# Reshaping a minibinder against dephospho-CoA kinase

The target is dephospho-CoA kinase from the Patescibacteria group, the enzyme that completes coenzyme A synthesis. Its binding site here joins a helical surface bearing exposed nonpolar side chains to a pocket rich in lysine and arginine.

Target sequence: MSKLIIGLVGPIASGKGTIKEYIIEKYGASDCRFSTILRDILKRLSLEINRDNLINLSTILRLNFGQDLLAKVIMEDAKNFNTNIVVVDGVRRMEDIQYLKKLDGFMLLAVDATPKVRHERLIIRNENVGDHKKTYDEFLADHDKETEITIPPVMEVADLLIDNSGVLEELYSKIDNIITKHSQKLS

The starting binder has 67 residues and three helices: QRSEERREFWRRYRRLYSRGTPRQRRMLEIFLAAVEDLAAEAEDDGDDDFDDAELLRALDSLARRMQ

Computed backbone of the complex, before any changes:
């Protein structure tokens, strides 16, 4: 089968992590992460890999070399994985896909669920996670307007929309159909 | 204490932003985007450990660079 590079975009609690985990486990996909280059650099510099170092490294790199620097890196990383399927998680804005969308075999999946379902998932998360998750949610809520502003336009240009309002079996069937269709198309 | 550290972060961020030059505001916007990217990645991995003290240290580091 020809290489498939799947970008995932969608709002909080839409189930992107579930889809990523399924594709990795069932299809042996590589996990293509925006933070990998940052972690590699910190390690090579013998600096501690922690959140303040990751945040500051990302900031200075983008400030000095351009907002699109990490988008270029993710595109090159996606090309270089040897697996038949690569999942790119963390797509949040149009500039994240500007280089990826030029690759043959790139497909952008929008993942959504009804507001009721997403709210129910957030309630369950908060019950299971405790104070650390509440603090995270409070941080995002203070600035979630920028997150919400950038995601809908990217979802509008997606190749497919996956409704994850139902049960996992339905979700997995939709993913299997997408991957099977791609394999048949390029055989 | 976490609530206190979170409130202190936003107080410092807003102060830096309101007093900042256009370049400094752009630096702060890029910083917050980096925070959001890493937080979103953690959510998708099921990792929810976000240390507000780390975030305050990161903001202080950026503030020193803005001088």
């Amino acid at each position: 089968m020809s290489k498939l590079i799947i970008g995932l975009v969608g709002p909080i609690a839409s189930g992107k992590g579930t889809i990523k985990e399924y594709i990795i486990e069932k299809y042996g996909a590589s996990d293509c992460r925006f933070s990998t280059i940052l972690r590699d650099i910190l390690k090579r510099l013998s600096l501690e890999i922690n959140r303040d170092n990751l945040i500051n490294l990302s900031t200075i790199l983008r400030l000095n070399f351009g907002q699109d620097l990490l988008a270029k890196v993710i595109m090159e990383d996606a090309k270089n994985f040897n697996t038949n399927i690569v999942v790119v998680d963390g797509v949040r804005r149009m500039e994240d896909i500007q280089y990826l969308k030029k690759l043959d075999g790139f497909m952008l999946l929008a993942v959504d669920a009804t507001p009721k379902v997403r709210h129910e998932r957030l309630i369950i998360r908060n019950e299971n996670v405790g104070d650390h998750k509440k603090t995270y949610d409070e941080f995002l809520a203070d600035h979630d307007k920028e997150t919400e502003i950038t995601i809908p336009p990217v979802m509008e240009v997606a190749d497919l929309l996956i409704d994850n309002s139902g049960v996992l079996e339905e979700l997995y069937s939709k993913i299997d159909n997408i991957i099977t269709k791609h394999s048949q198309k390029l055989s | 204490q976490r609530s206190e550290e979170r409130r202190e972060f936003w107080r410092r961020y807003r102060r830096l932003y309101s007093r900042g030059t256009p370049r400094q505001r752009r630096m702060l916007e890029i910083f917050l985007a980096a925070v959001e990217d890493l937080a979103a990645e953690a959510e998708d991995d099921g990792d929810d450990d976000f240390d507000d003290a780390e975030l305050l240290r990161a903001l202080d580091s950026l503030a020193r660079r803005m001088q």

All structures and binding effects described here come from computation, not from measurement. Each step applies its changes to the running best, initially the starting design, and they carry forward only where stated.

## The charged pocket and its neighbours

Step 1 makes E41N/R57E. Binder E41, on helix 2, lies against target R33, forms a salt bridge with it, and hydrogen-bonds to S35 and the F34 and S35 backbone. Binder R57, on helix 3, pairs with target D52. The result is a large predicted loss. N41 merely rests against S35, E57 has no steady partner, and binder D44 leaves target K16. A looser fit around R33 may contribute, but either change could be responsible.

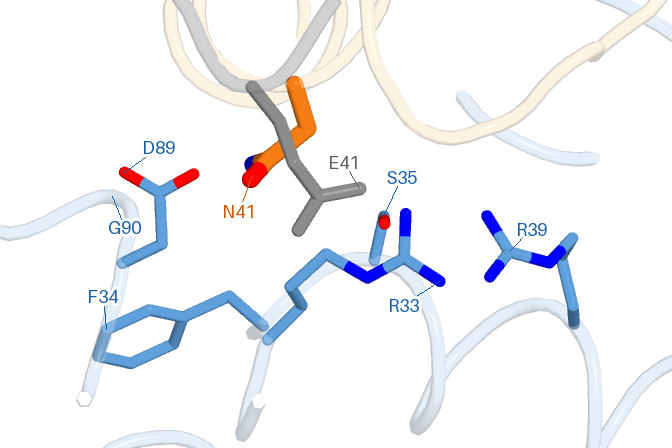
E41N beside target R33, F34 and S35, with the old side chain gray, the new one orange and target residues blue. Here and below, any dashes link polar atoms that lie close in one sampled model; the discussion ignores those that don't recur across predictions.

Step 2, E41H/D44R, alters the same glutamate along with binder D44, which pairs with target K16 while sitting near the like-charged D89. The variant is far inferior by the score. It cannot be placed on the target reliably, so its contacts are unknown. Removing acids and adding arginine plausibly suits this basic pocket poorly.

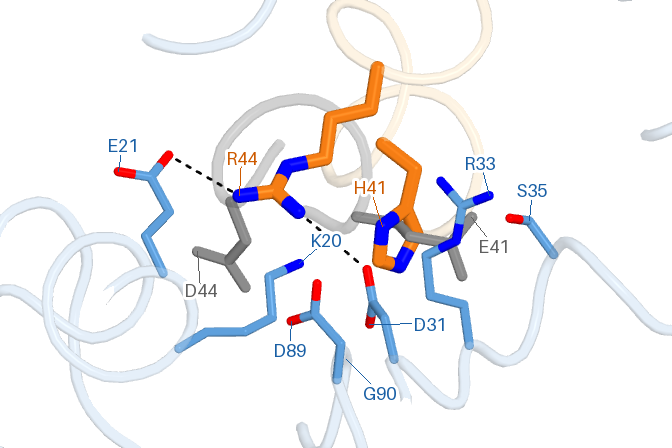
E41H/D44R with target K20, R33, S35 and D89.

In step 3, E41D/L62I shortens the acid facing target R33 and alters a helix 3 leucine that only grazes target T59. This is expected to hurt greatly. I62 remains marginal. D41 keeps the salt bridge but loses the close fit against R33 and the hydrogen bonds, and it lies near the acidic D89. Keeping the charge is apparently insufficient when the side chain is a carbon shorter.

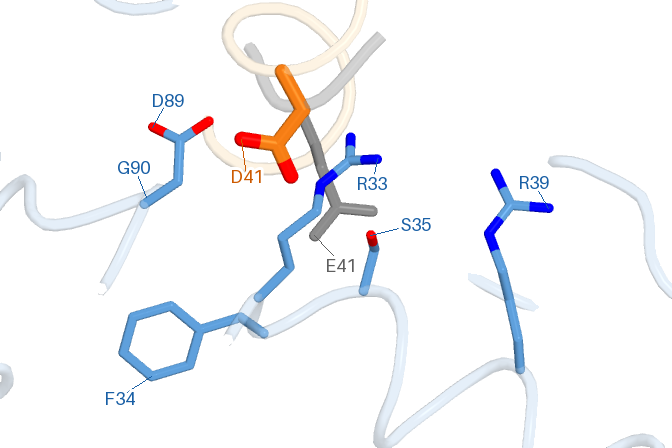
E41D among target R33, F34, S35 and D89.

Step 4 tries E43R/F50L. Binder E43, on helix 2, touches target I12, hydrogen-bonds to the A13 backbone and pairs with R125; binder F50, in a loop, lies against target R51 and Y136. A predicted loss follows. R43 retains I12 and hydrogen-bonds to R125 through its own backbone, but the salt bridge is gone, and L50 keeps only R51. Both charge reversal and the missing ring may matter.

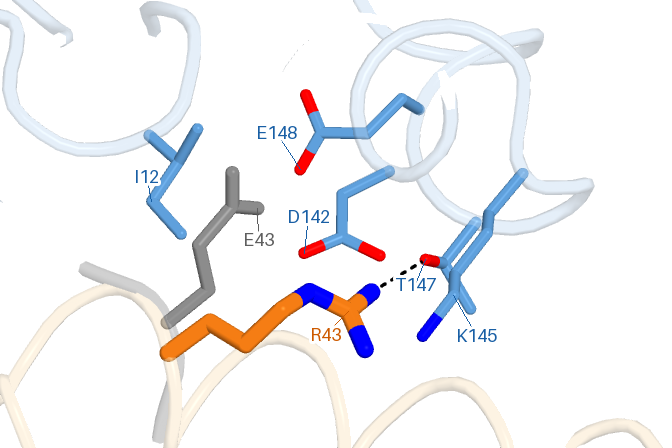
E43R near target I12, D142 and T147, with the old binder overlaid on the new pose.

Step 5 combines L38V/E41N, shrinking a helix 2 leucine that contacts target L54 and I55 and again replacing the partner of R33. By the score, it is far inferior. The binder shifts: V38 adds target R51, N41 holds only a hydrogen bond to S35, and binder E43 loses A13 and R125. Asparagine again fails to engage R33, a plausible shared cause.

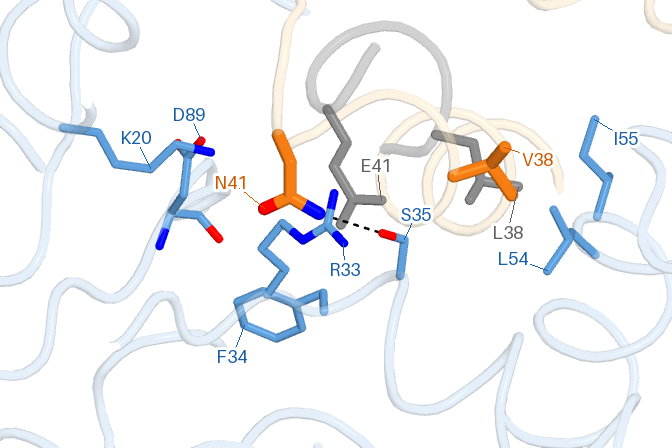
L38V/E41N with target R33, S35, L54 and I55.

Step 6 is V35I/E41L. Binder V35, on helix 2, touches target I55 and F139, while E41 occupies its niche by R33. The predicted loss is large. In a shifted pose, I35 keeps only F139, L41 lies against target R39 instead of R33, and binder D37 loses its salt bridge to R93. The displacement may explain the cost, though neither change is isolated.

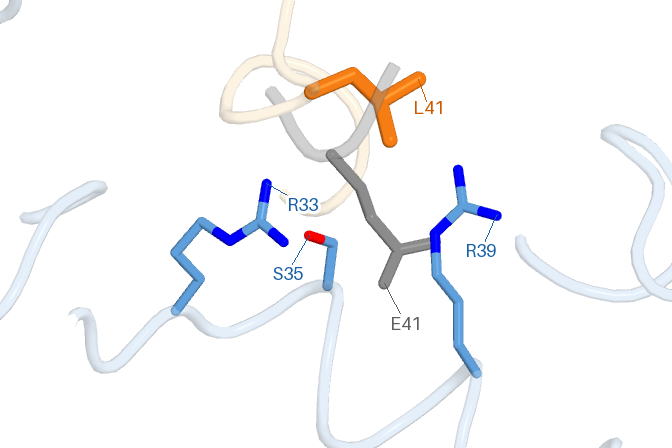
E41L with target R33, S35 and R39, the old binder superimposed on the new pose.

Step 7, E41D/F50Q, shortens the acid at target R33 and puts an amide in place of the ring against R51 and Y136. The pair is expected to hurt considerably. As the binder moves, D41 keeps just a hydrogen bond to S35, Q50 touches only R51, and binder D44 turns toward target K20. Aspartate again seems too short to fill the glutamate's place.

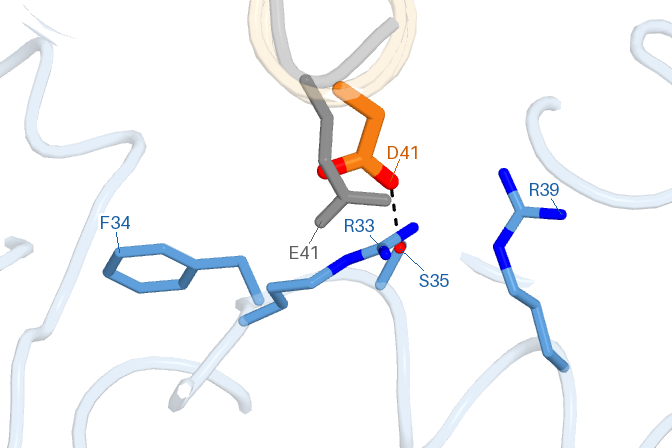
E41D alongside target R33, F34, S35 and R39.

## The rim and the helical surface

Step 8 makes R2E/R65A near the binder's ends. R2 touches target D131 and hydrogen-bonds to its backbone, and R65 rests on target I60. Predicted binding is essentially unchanged, and the starting design remains the running best. E2 only brushes target E138 and A65 has no steady contact, suggesting that these outlying interactions contribute little.

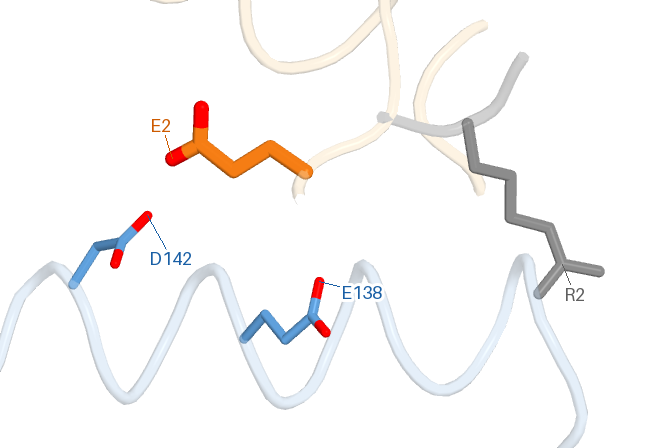
R2E near target E138 and D142, with the old binder overlaid on the new pose.

Step 9 introduces A33I/A58M. Binder A33, on helix 2, scarcely reaches target R62 and R93, while A58, on helix 3, sits against D52 and I55. This brings a predicted gain, and both changes enter the running best. M58 keeps those neighbours and adds target R51; I33 remains in light contact; binder R23 and R26 settle against target L63. Flexible methionine probably fills space that alanine leaves open, although I33 could share the credit.

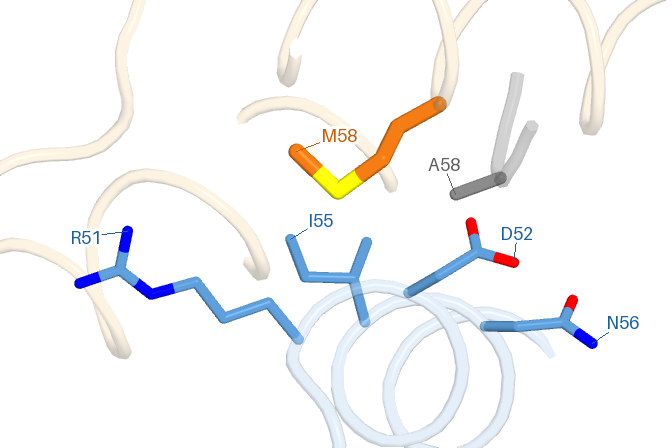
A58M beside target R51, D52, I55 and N56.

Step 10 applies F9T/A40E to this new running best. Binder F9, on helix 1, meets target F139, and A40, on helix 2, meets R92. The outcome is a large predicted loss. T9 has no steady contact. E40 forms salt bridges with target K16 and R92 but approaches D89, the pose shifts, and binder D37 loses R92. The new ion pairs may come at the expense of existing interactions.

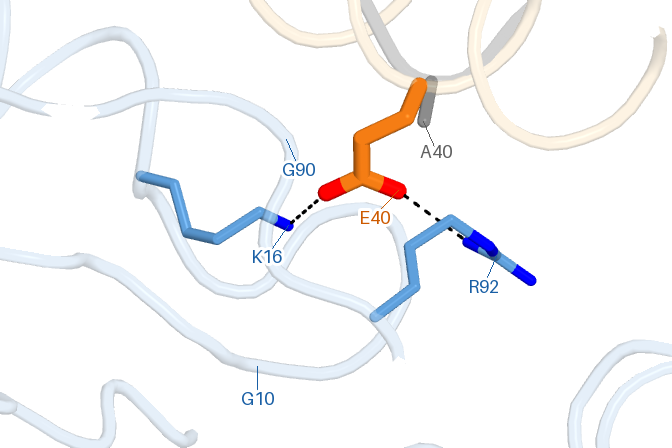
A40E among target G10, K16, G90 and R92.

In step 11, F31D/L55A replaces a helix 2 ring lying on target I55 and a helix 3 leucine touching target F139. The design is far inferior by the score. D31 hydrogen-bonds to target T59, A55 makes no lasting contact, and the binder moves. A hydrogen bond probably cannot repay the lost nonpolar burial, especially as a carboxylate is costly to remove from water.

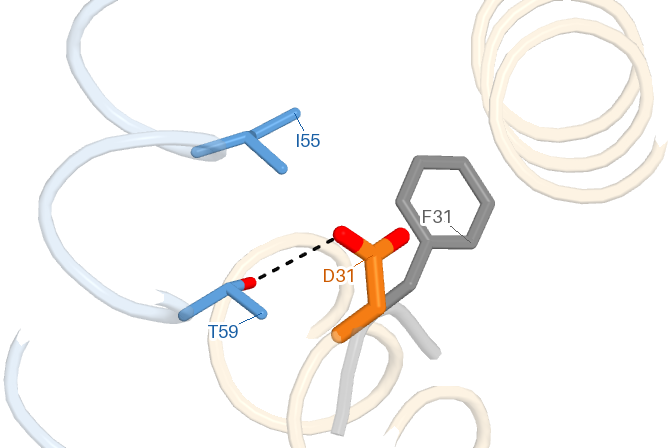
F31D with target I55 and T59.

Step 12 tests M27L/F50E. Binder M27, on helix 2, contacts target L63, and F50 now lies against R51 and I55. These changes are expected to hurt. In the altered pose, L27 only skims T59 and L63, and E50 hardly reaches R51, forming no salt bridge. Like the earlier replacements of F50, this suggests that the ring's broad surface is useful, even beside an arginine.

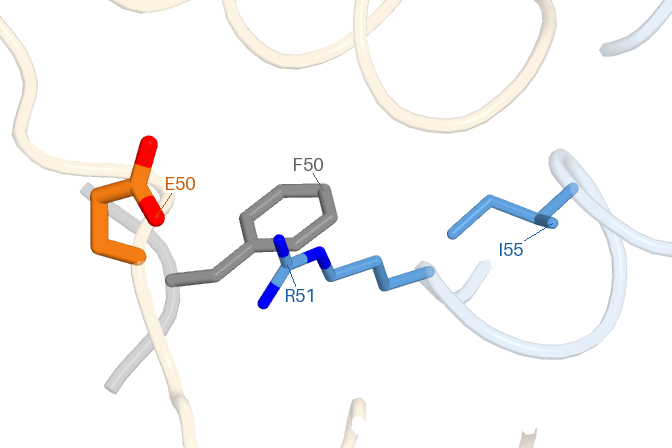
F50E next to target R51 and I55.

## Along helix 2 and its flanks

Step 13 makes R6K/D44G. Binder R6, on helix 1, touches target K134 and F139 and pairs with D142, while D44 pairs with K16. The variant is inferior by the score. K6 and G44 make only glancing contacts, and binder D37 and A40 both lose target R92. Lost salt bridges are a likely cause, and glycine may also loosen the helix.

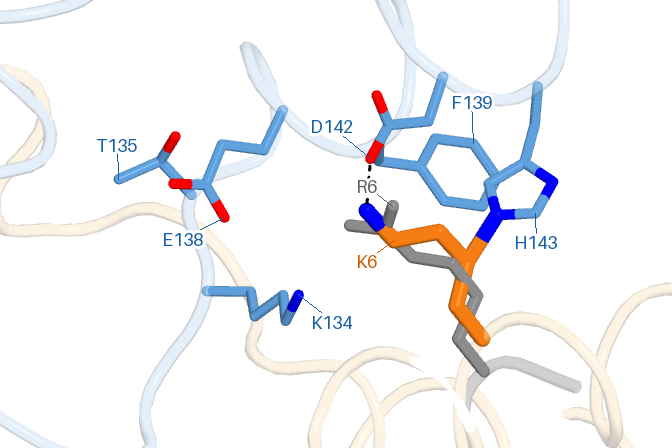
R6K near target K134, E138, F139 and D142.

Step 14, V35R/E43Q, puts a charge where valine touches target I55 and neutralizes the acid that meets I12, A13 and R125. A predicted loss results. The pose shifts, with R35 just grazing I55 and Q43 retaining only I12. Glutamine has nearly the shape of glutamate, so charge may matter at binder position 43, though arginine is also an awkward partner for I55.

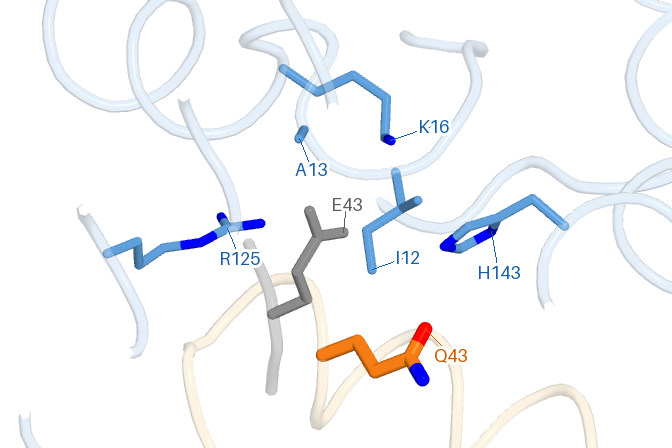
E43Q with target I12, A13, K16 and R125.

Step 15 brings I30A/L38F, both on helix 2. Binder I30 contacts target T59, R62 and L63, and binder L38 contacts L54 and I55. The design is superior by the score and becomes the running best. A30 keeps T59 and R62, while F38 retains its neighbours and also reaches target S35 and target L38. The larger ring probably fills this mostly nonpolar recess more fully, but its effect cannot be separated from that of I30A.

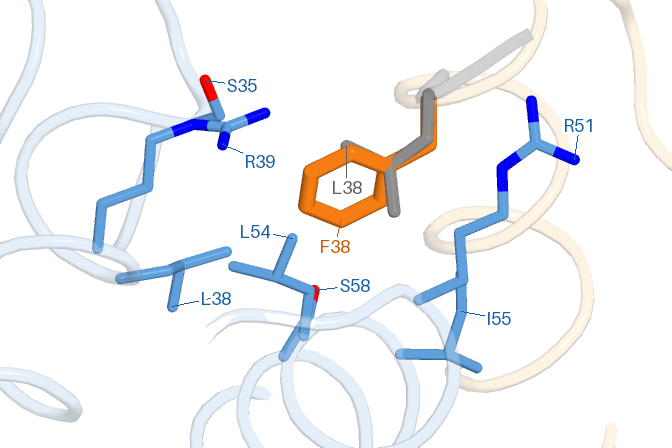
Binder L38F among target S35, L38, L54 and I55.

Step 16 tries A34R/D44R. Binder A34 sits against target I55, and D44 now touches G17 as well as K16 and D89. The predicted loss is large, and no dependable pose emerges to explain it. Arginine may be too bulky at position 34 and repelled by K16 at position 44; the latter would fit step 2 as well.

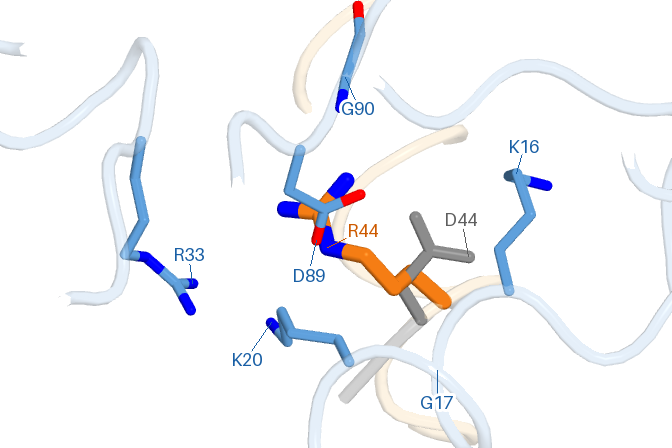
D44R near target K16, G17 and D89, with the variant overlaid on the earlier design's pose.

In step 17, V35M/E43F replaces the valine on target I55 and the glutamate that now pairs with both K16 and R125. This is expected to hurt badly. M35 still meets I55, but the binder shifts and F43 lies against target R39, R51 and L54. As with arginine and glutamine here, removing the acid probably releases an anchor.

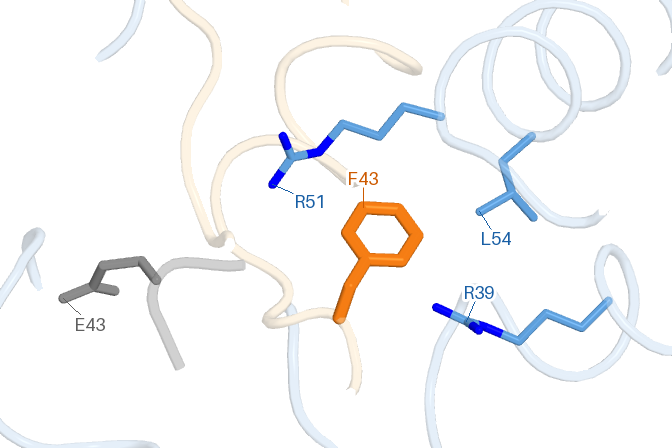
E43F with target R39, R51 and L54, the old binder superimposed on the new pose.

Step 18 makes A30L/E41L. Binder A30 touches target T59 and R62, and E41 engages R33 and S35. The score stays about level, so neither change is kept. L30 adds target L63 and Q67, while L41 lies against R33 and F34. Unlike in step 6, leucine preserves close contact with R33, which may partly replace the polar bonds. Alternatively, a gain at position 30 may mask a loss at 41.

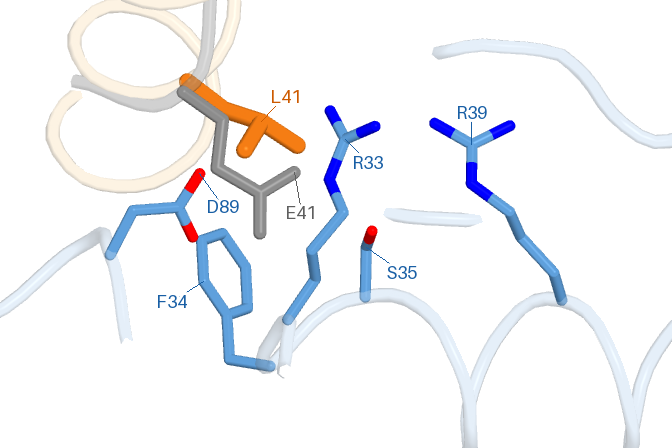
E41L beside target R33, F34 and S35.

## The whole interface

The overall best design carries I30A/A33I/L38F/A58M. It is far superior to the start by the score, and its interface is predicted with confidence.

Final sequence: QRSEERREFWRRYRRLYSRGTPRQRRMLEAFLIAVEDFAAEAEDDGDDDFDDAELLRMLDSLARRMQ

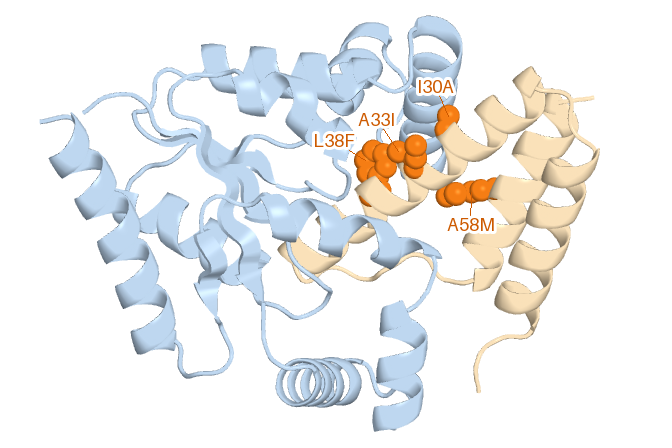
The final complex, with the target pale blue, the binder pale orange and side chains that differ from the start as orange spheres.

The predictions favor a binder that offers acids to the basic pocket and nonpolar side chains to the helical surface. Binder D37 pairs with target R62 and R93, E41 with R33, E43 with K16 and R125, D44 with K16, and D45 with K20 and R33, though D37 and D45 are never varied. At position 41, a close fit against R33 seems to matter beyond charge alone, and glutamate is the best-supported choice.

Around target I55, the predictions favor aromatic rings at binder positions 31, 38 and 50, small nonpolar residues at 34 and 35, and methionine at 58. Binder M27, A30 and I33 extend this face toward target T59, R62 and L63, while positions 2 and 65 appear tolerant.

They disfavor removing or reversing the acids at 43 and 44, shortening residue 41, and putting charges on the nonpolar face. Because the changes come in pairs, each of these single-position preferences remains an inference.